Q: How does a binder grip a surface crowded with charged side chains that water already solvates well? That is the problem posed by this site on a lactoylglutathione lyase-related lyase from Archaeoglobales.

The target sequence, possibly a single domain, is: MGREVEKIDHVVVAVKDAEKAMRFFSELLGIEFDEIGEERNWKFKSYMSPEGLELLVPTSEDSETAKFIEKRGEGLFALSFKVSDAEKIAKKAEEMGIRIIGKIEREGFKEIFLHPKDCFGIQILLTEYKDYHGCTVALAMERKEDKYI

The starting binder, a 125-residue nanobody, is: EVQLLESGGGLVQPGGSLRLSCAASGRGASTYSLGWFRQAPGKGREFVATIRPFTGTTYYGDSVKGRFTISRDNSKNTAYLQMNSLRAEDTAVYYCAAVRVFNRGGKVVIRPGYWGQGTQVTVSS

Backbone model:
């Protein structure tokens, strides 16, 4: 029997100020973040720790991230599950009556967003990747400039 | 973008000491670990040391442990590398770097993001 879900991949926190948040988590937990970059369609900038904490900061007031902060304040925005086939699970979700908010797709990476009102108040991300490429916890990917110690 | 302003370096006798400085500025600079790599003639860049922001956790390359000490003044966003008991093999161009430090599978990974211009350290009698 194959596994459709491998693990909880990462937790997403929406914040107003990435530097302040990174300082807070570094001081409290001793973790560091790599800058993933800007997602222009969904209008946020992302920072990710290999431990599975992602920070999203809105780049526009009309983004879903900004609307979340305006309505709920800074806080837990989404929960990601690493999956083997995000499209297959998304199709099953639609058959169950769960709305798909949207997706992000890049080389070697796909993430499909489920609507929180249909998921016990949780925005579920179906996150699919094969190796370290992309913006996930696997972003501690091997690069030639990396040094292991 | 992070900018790194380096100072220090020079010529020193074996057994001597030098202190390097690296001041980081620019957007996001305060969240980077600061440190040094070095490059001897004909060799690749070797990790020397880094110090995390806020917590001050330090990491050293094997070849410099016990001889080099890295420190940081967070109010100035400046790192210092105290190099003691210098040897001929420490001769290199030392590059300040703003880096990220990751823990992955029980290993520590150092990922450079920004580089200074480098300064020459020469250990010669």
């Amino acid at each position: 029997m194959g596994r459709e879900v491998e693990k909880i991949d990462h937790v997403v926190v929406a914040v107003k100020d990435a530097e302040k948040a990174m300082r807070f988590f570094s001081e409290l937990l001793g973790i560091e973040f790599d800058e993933i970059g800007e997602e222009r369609n969904w209008k946020f900038k992302s920072y990710m720790s290999p431990e599975g904490l992602e920070l999203l900061v809105p780049t526009s007031e009309d983004s879903e991230t900004a609307k979340f902060i305006e309505k709920r304040g800074e806080g837990l925005f989404a929960l990601s599950f690493k999956v083997s086939d995000a499209e297959k699970i998304a199709k099953k979700a639609e058959e169950m009556g769960i709305r798909i908010i949207g997706k992000i797709e890049r080389e070697g990476f796909k993430e499909i967003f489920l609507h929180p009102k249909d998921c016990f108040g949780i925005q579920i991300l179906l996150t699919e990747y094969k190796d370290y490429h992309g913006c996930t916890v696997a972003l501690a990917m091997e690069r030639k400039e990396d040094k292991y110690i | 973008e992070v900018q790194l302003l380096e100072s220090g370096g020079g010529l020193v006798q074996p057994g001597g000491s030098l202190r390097l400085s690296c001041a980081a500025s620019g957007r996001g600079a305060s969240t980077y670990s600061l440190g040094w790599f070095r490059q001897a003639p004909g060799k690749g860049r070797e990790f020397v040391a880094t110090i995390r922001p806020f917590t001050g956790t330090t990491y050293y390359g094997d070849s410099v442990k016990g001889r080099f000490t890295i420190s940081r003044d967070n109010s100035k966003n400046t790192a210092y590398l105290q190099m003691n008991s210098l040897r001929a093999e420490d001769t290199a161009v030392y590059y300040c770097a703003a880096v990220r430090v990751f823990n992955r599978g029980g290993k520590v990974v150092i990922r450079p993001g920004y580089w200074g211009q480098g300064t020459q350290v020469t250990v010669s009698s």

A: It must replace the water it displaces with suitable polar partners and cover whatever nonpolar surface is available. All structures and outcomes here are computed predictions, plausible but unverified by measurement. Numbering runs sequentially along each chain, without an antibody scheme. Each design is built on, and compared with, the best so far, called the reference.

Q: How does a design with serine 30 to glutamate and arginine 111 to valine stack up against the starting binder?

A: It is predicted to fall far behind, and is dropped. In the reference, Arg111 in CDR3 forms salt bridges with target Asp34 and Asp146 and hydrogen bonds to the backbone of Leu139 and Met141. Valine's side chain can do neither. In CDR1, Ser30 grazes target Glu19, which a glutamate might repel. The variant has no reliable pose, and either substitution could be responsible.

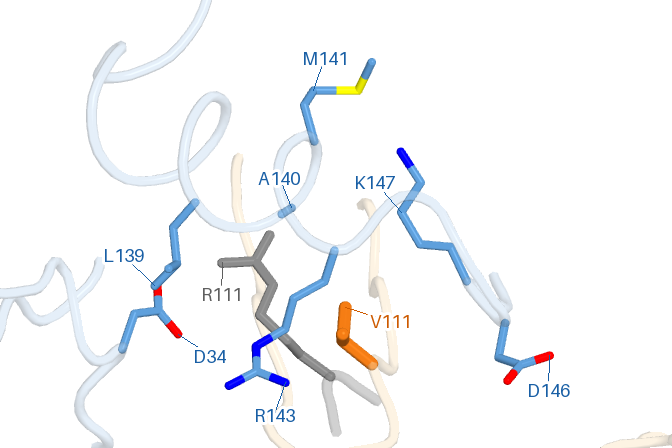
Arginine 111 to valine, with the old side chain gray, the new one orange and target residues, including Asp34 and Asp146, blue. Throughout, dashed lines are the polar contacts of just the one model drawn; only those that persist from model to model count as bonds in the text.

Q: Do arginine 52 to leucine and proline 53 to lysine reduce affinity?

A: Yes, predicted affinity drops sharply, so the reference stands. Arg52 in CDR2 pairs with target Glu32 and hydrogen bonds to the backbone of Gly30, while binder Pro53 only brushes target Ser26 and Glu32. Losing the arginine's charge or the proline's rigidity could matter, but the new contacts cannot be placed with confidence.

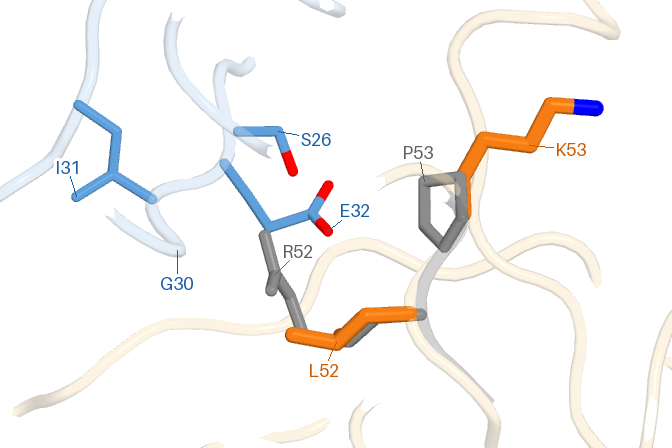
Arginine 52 to leucine and proline 53 to lysine, beside target Ser26, Gly30 and Glu32.

Q: How would you characterise the impact of arginine 100 to leucine on the bound state?

A: The modelled bound state is destabilised, and arginine stays. Arg100 in CDR3 donates a hydrogen bond to the backbone of target Phe33. The variant's pose is uncertain, but leucine's side chain has no donor, which plausibly explains the loss.

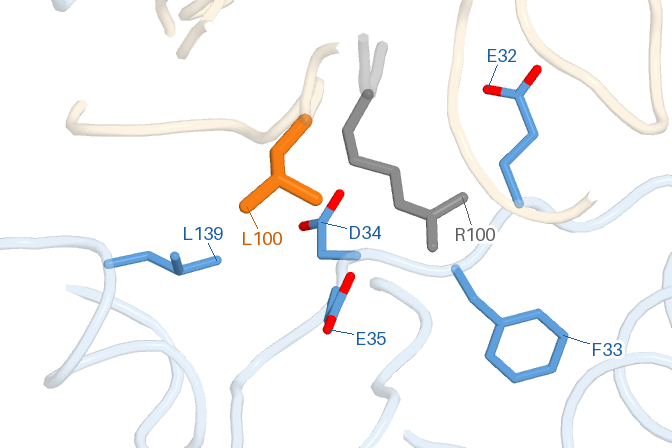
Arginine 100 to leucine, with target Glu32, Phe33 and Asp34.

Q: Evaluate the effect of alanine 29 to threonine with phenylalanine 102 to valine.

A: Computed affinity decreases, and neither is kept. Ala29 in CDR1 has no lasting target contact, whereas Phe102 in CDR3 rests against target Asp34 and Pro50. Valine may be too short to fill that space, though the substitutions are not separated and no dependable pose emerges.

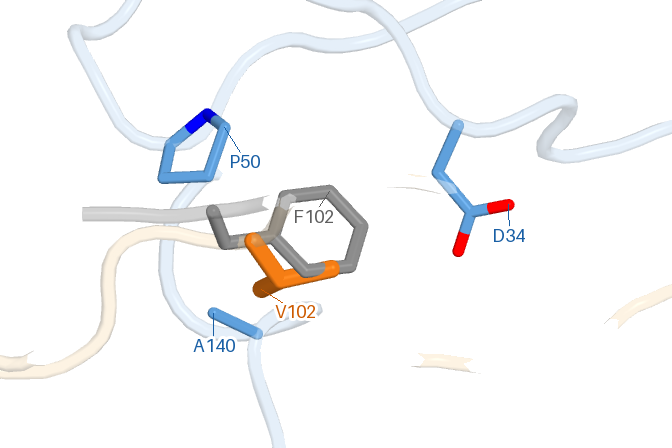
Phenylalanine 102 to valine, laid onto the earlier design's pose, with target Asp34 and Pro50.

Q: Does the binder lose or gain affinity with glycine 28 to asparagine and phenylalanine 102 to histidine?

A: It is predicted to gain a great deal, and this design becomes the reference. His102 still lies against target Pro50, also meets Glu32, and hydrogen bonds to Asp34. A ring that can donate to a carboxylate seems well suited to this acidic patch. In CDR1, Gly28 only skims target Glu19, while Asn28 packs against Met22, so either substitution may contribute. Elsewhere, binder Arg104 gains a hydrogen bond to the backbone of target Met141, while binder Thr31 and Arg52 lose some packing.

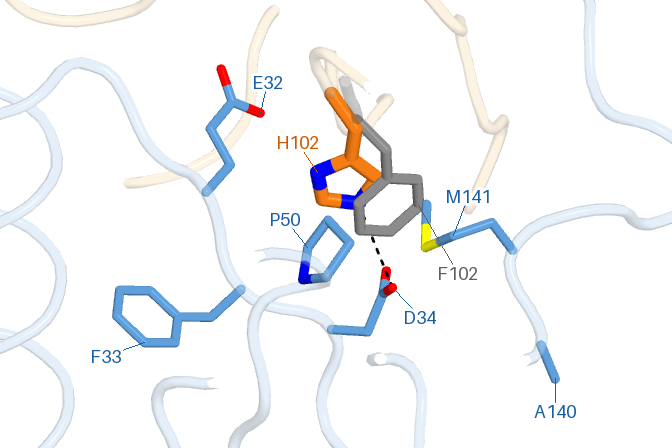
Phenylalanine 102 to histidine, among target Glu32, Asp34 and Pro50.

Q: How does valine 109 to leucine compare with that reference?

A: It comes out ahead in predicted binding and is carried forward. Both side chains at this CDR3 position lie against target Asp146 and Tyr148, and binder Arg104 gives up its bond to target Met141. The longer leucine may fit the same surface more snugly, but the contacts alone do not explain the gain.

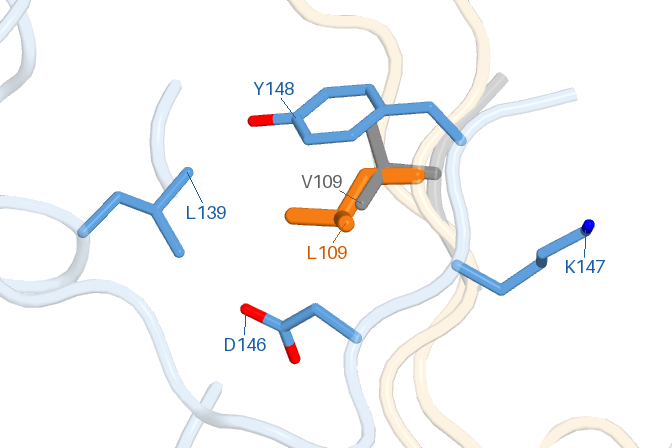
Valine 109 to leucine, beside target Asp146 and Tyr148.

Q: Is affinity reduced by arginine 52 to tyrosine together with leucine 109 to phenylalanine?

A: Yes, the predicted reduction is large, and both are discarded. Tyrosine cannot reproduce binder Arg52's salt bridge to target Glu32, and a rigid phenyl ring may be too bulky where binder Leu109 meets target Asp146 and Tyr148. Without a trustworthy pose, both explanations remain conjecture.

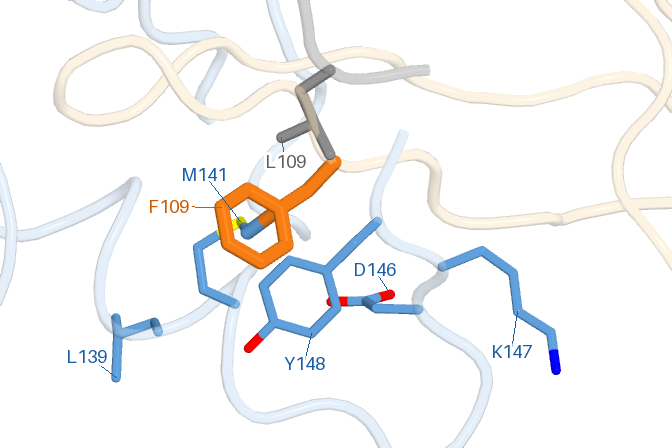
Leucine 109 to phenylalanine, with target Leu139, Asp146 and Tyr148.

Q: What happens to the bound state with asparagine 28 to valine and proline 112 to serine?

A: It is destabilised in the model, so the reference holds. Binder Val28 touches target Glu19 and Met22 but lacks the backbone hydrogen bond that Asn28 makes to Glu19 in the current reference. In CDR3, Pro112 leans on target Glu145, while serine finds no steady partner and may loosen the loop. Binder Arg104 also loses its hydrogen bond to target Tyr148.

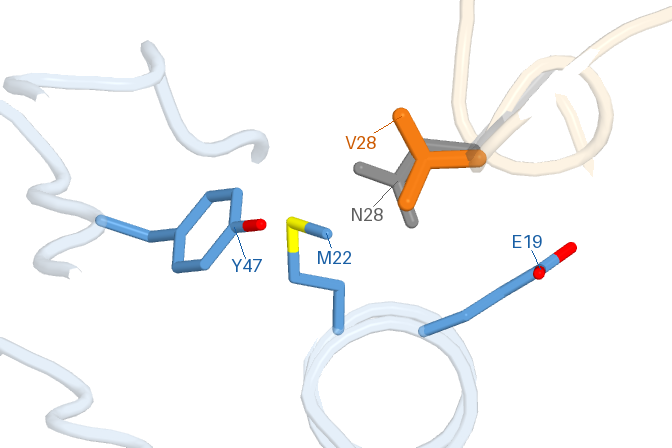
Asparagine 28 to valine, near target Glu19, Met22 and Tyr47.

Q: Assess the effect of threonine 55 to arginine on affinity.

A: Predicted affinity decreases steeply, and threonine stays. Thr55 in CDR2 sits lightly by target Ser26, Glu27 and Gly30. Arginine hydrogen bonds to the Gly30 backbone and packs against Gly30 and Glu32, but the binder shifts. Although some packing is gained elsewhere, binder Arg27 loses a salt bridge to target Glu35, and binder Asn28 leaves target Met22. Accommodating the long side chain apparently costs more than its new contacts return.

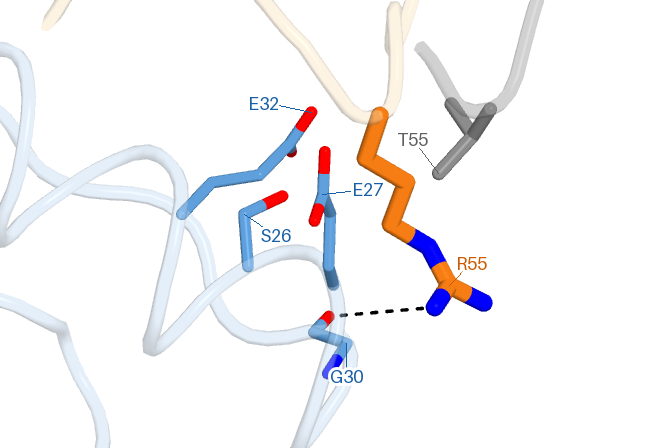
Threonine 55 to arginine, with target Ser26, Glu27, Gly30 and Glu32.

Q: Is affinity lost or gained with arginine 27 to isoleucine and leucine 109 to asparagine?

A: A large loss is predicted, and neither is retained. Arg27 in CDR1 pairs with target Glu35 and hydrogen bonds to Tyr47, despite the nearby positive Lys45. Isoleucine can make neither bond. Asparagine at binder position 109 probably also covers target Tyr148 less well than leucine, but the variant's placement is unresolved.

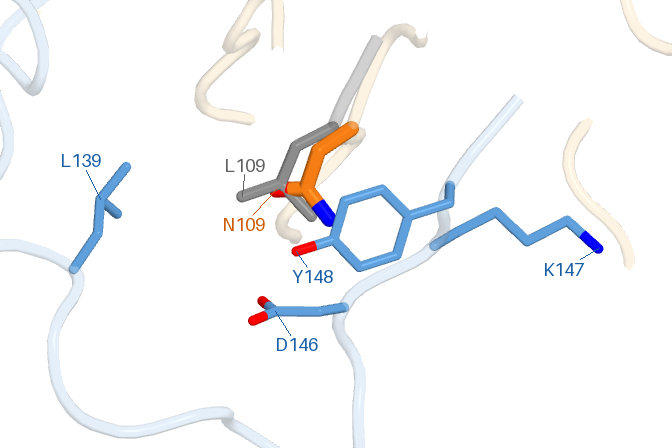
Leucine 109 to asparagine, laid onto the earlier design's pose, with target Asp146 and Tyr148.

Q: Where does a design with histidine 102 to phenylalanine and valine 108 to isoleucine stand against the reference?

A: Far behind in computed binding, so it is set aside. Binder Phe102 contacts target Asp34, Pro50 and Leu139 but loses the hydrogen bond to Asp34. Ile108 in CDR3 preserves valine's packing and backbone pairing with target Ile149. Together with the earlier gain, this suggests that histidine's polarity matters, although neither comparison isolates it.

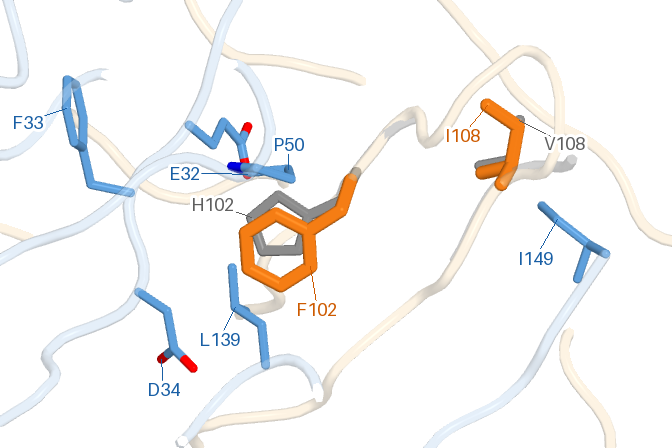
Histidine 102 to phenylalanine and valine 108 to isoleucine, with target Asp34, Pro50 and Ile149.

Q: Do threonine 31 to tyrosine and proline 53 to arginine lower affinity?

A: Yes, expected affinity is much lower, and the reference is unchanged. Thr31 in CDR1 sits against target Met22, and binder Pro53 lies at the fringe of target Ser26 and Glu32. Both replacements are far larger and might crowd the interface, but there is no firm pose to confirm that.

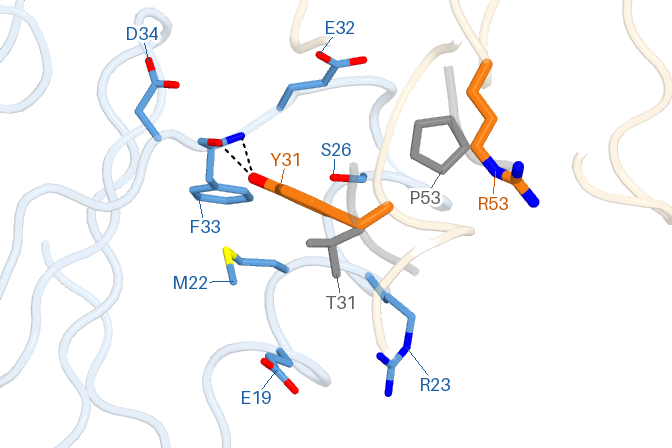
Threonine 31 to tyrosine and proline 53 to arginine, near target Met22, Ser26 and Glu32.

Q: How do phenylalanine 54 to valine and arginine 100 to lysine affect the bound state?

A: The modelled complex is strongly destabilised, and both are dropped. Phe54 in CDR2 spans Arg23, Ser26 and Glu27 on a target helix, whereas valine reaches only Glu27. Binder Lys100 keeps arginine's packing and hydrogen bond with target Phe33 and also touches Glu32. Losing the broad ring is therefore the likelier cause, though unproven, and contacts gained elsewhere do not compensate.

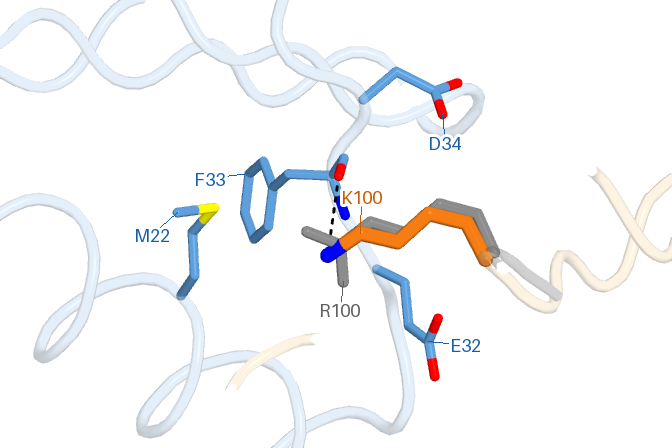
Arginine 100 to lysine, beside target Glu32 and Phe33.

Q: Evaluate arginine 104 to isoleucine combined with glycine 113 to arginine.

A: Predicted affinity increases, and both CDR3 substitutions enter the reference. Ile104 trades arginine's hydrogen bond to target Tyr148 for packing against the nonpolar Pro50 and Leu139. Gly113 has no steady contact, while Arg113 lies near target Arg143, a like charge. Binder Arg111 gains a hydrogen bond to the backbone of target Ala138 and stops packing against Arg143. Burying nonpolar surface is an appealing explanation, but the credit belongs to the pair.

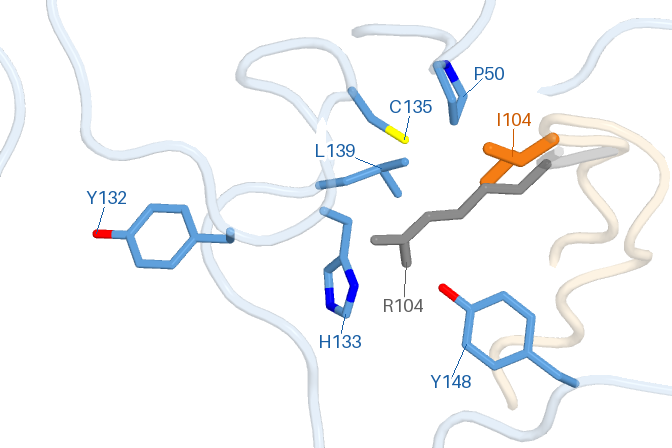
Arginine 104 to isoleucine, with target Pro50, Leu139 and Tyr148.

Q: Does arginine 27 to lysine with proline 53 to tyrosine lose or gain affinity?

A: It loses affinity in the prediction and is not kept. Binder Lys27 remains near the positive target Lys45, as arginine does, and binder Tyr53 gives up proline's faint contact with target Ser26 and Glu32. Farther away, binder Ile104 parts from target Pro50, and binder Arg111 loses its bond to target Ala138, suggesting that the disturbance spreads to CDR3.

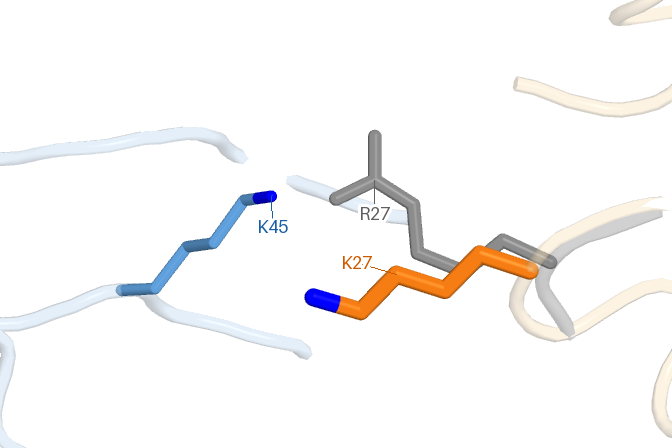
Arginine 27 to lysine, beside target Lys45.

Q: How does isoleucine 110 to leucine stack up against the reference?

A: Predicted binding is roughly level, so isoleucine stays. Either residue at this CDR3 position pairs its backbone with that of target Lys147 and rests against Ile149. The branching of the side chain seems to matter little here.

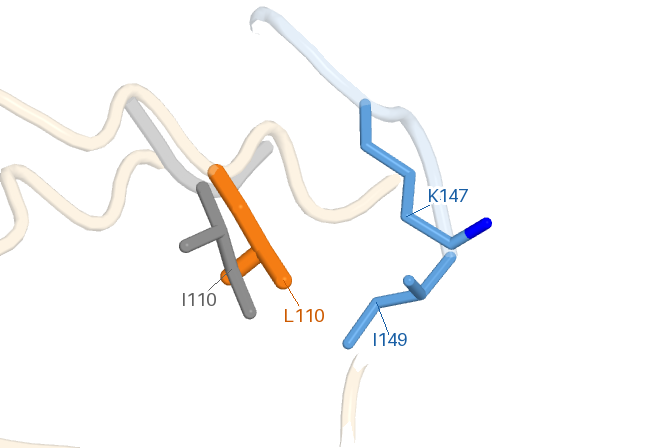
Isoleucine 110 to leucine, with target Lys147 and Ile149.

Q: Do alanine 29 to histidine and proline 53 to histidine reduce affinity?

A: Yes, computed affinity falls greatly, and the reference stands. Binder Ala29 now grazes target Glu19, and binder Pro53 skims target Ser26 and Glu32, but neither histidine holds a steady contact. Binder Asn28 also loses its packing against target Met22. These small changes hardly explain so large a drop, although altered loop shapes might.

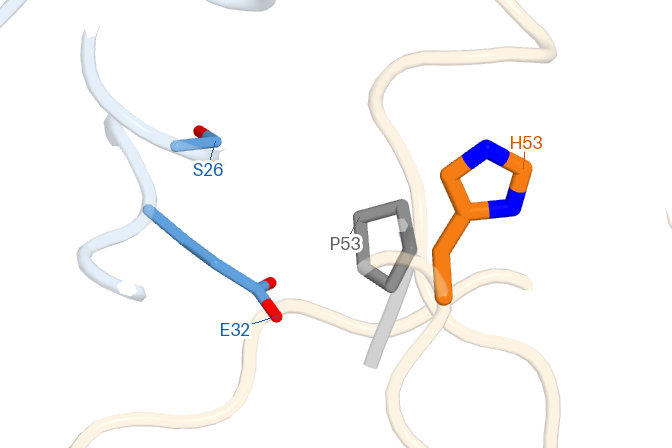
Proline 53 to histidine, near target Ser26 and Glu32.

Q: Which design is best overall?

A: The one carrying glycine 28 to asparagine, phenylalanine 102 to histidine, arginine 104 to isoleucine, valine 109 to leucine and glycine 113 to arginine. It is predicted to bind far better than the start, with a confidently modelled interface.

Its sequence is: EVQLLESGGGLVQPGGSLRLSCAASGRNASTYSLGWFRQAPGKGREFVATIRPFTGTTYYGDSVKGRFTISRDNSKNTAYLQMNSLRAEDTAVYYCAAVRVHNIGGKVLIRPRYWGQGTQVTVSS

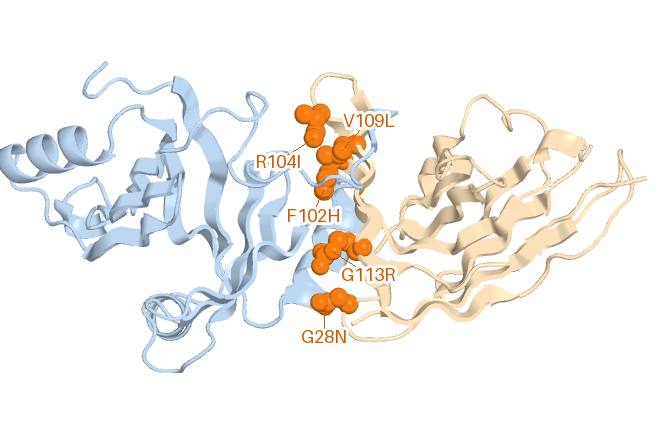
The whole final complex, with the target pale blue, the binder pale orange and side chains that differ from the start as orange spheres.

Q: What does this target want from a binder?

A: The predictions favor positive charges and hydrogen bond donors facing its acidic side chains and exposed backbone. Binder Arg52 meets target Glu32, binder Arg111 meets target Asp34 and Asp146, and binder His102 and Arg100 bond to target Asp34 and the Phe33 backbone, respectively.

Around these, they favor well-fitted nonpolar groups: a broad ring at binder position 54 against the helix, an aliphatic side chain at 104 by target Pro50 and Leu139, and leucine at 109 by target Tyr148. Binder positions 108 and 110 pair through their backbones with the target's terminal strand, and 110 accepts isoleucine or leucine. Binder Asn28 and Thr31 cover target Met22.

They disfavor uncharged replacements for binder Arg52, Arg100 and Arg111, larger residues in place of Pro53, and arginine at 55, where added contacts come with a shifted pose. Much of this rests on paired substitutions, so the evidence is most direct at positions 55, 100, 109 and 110.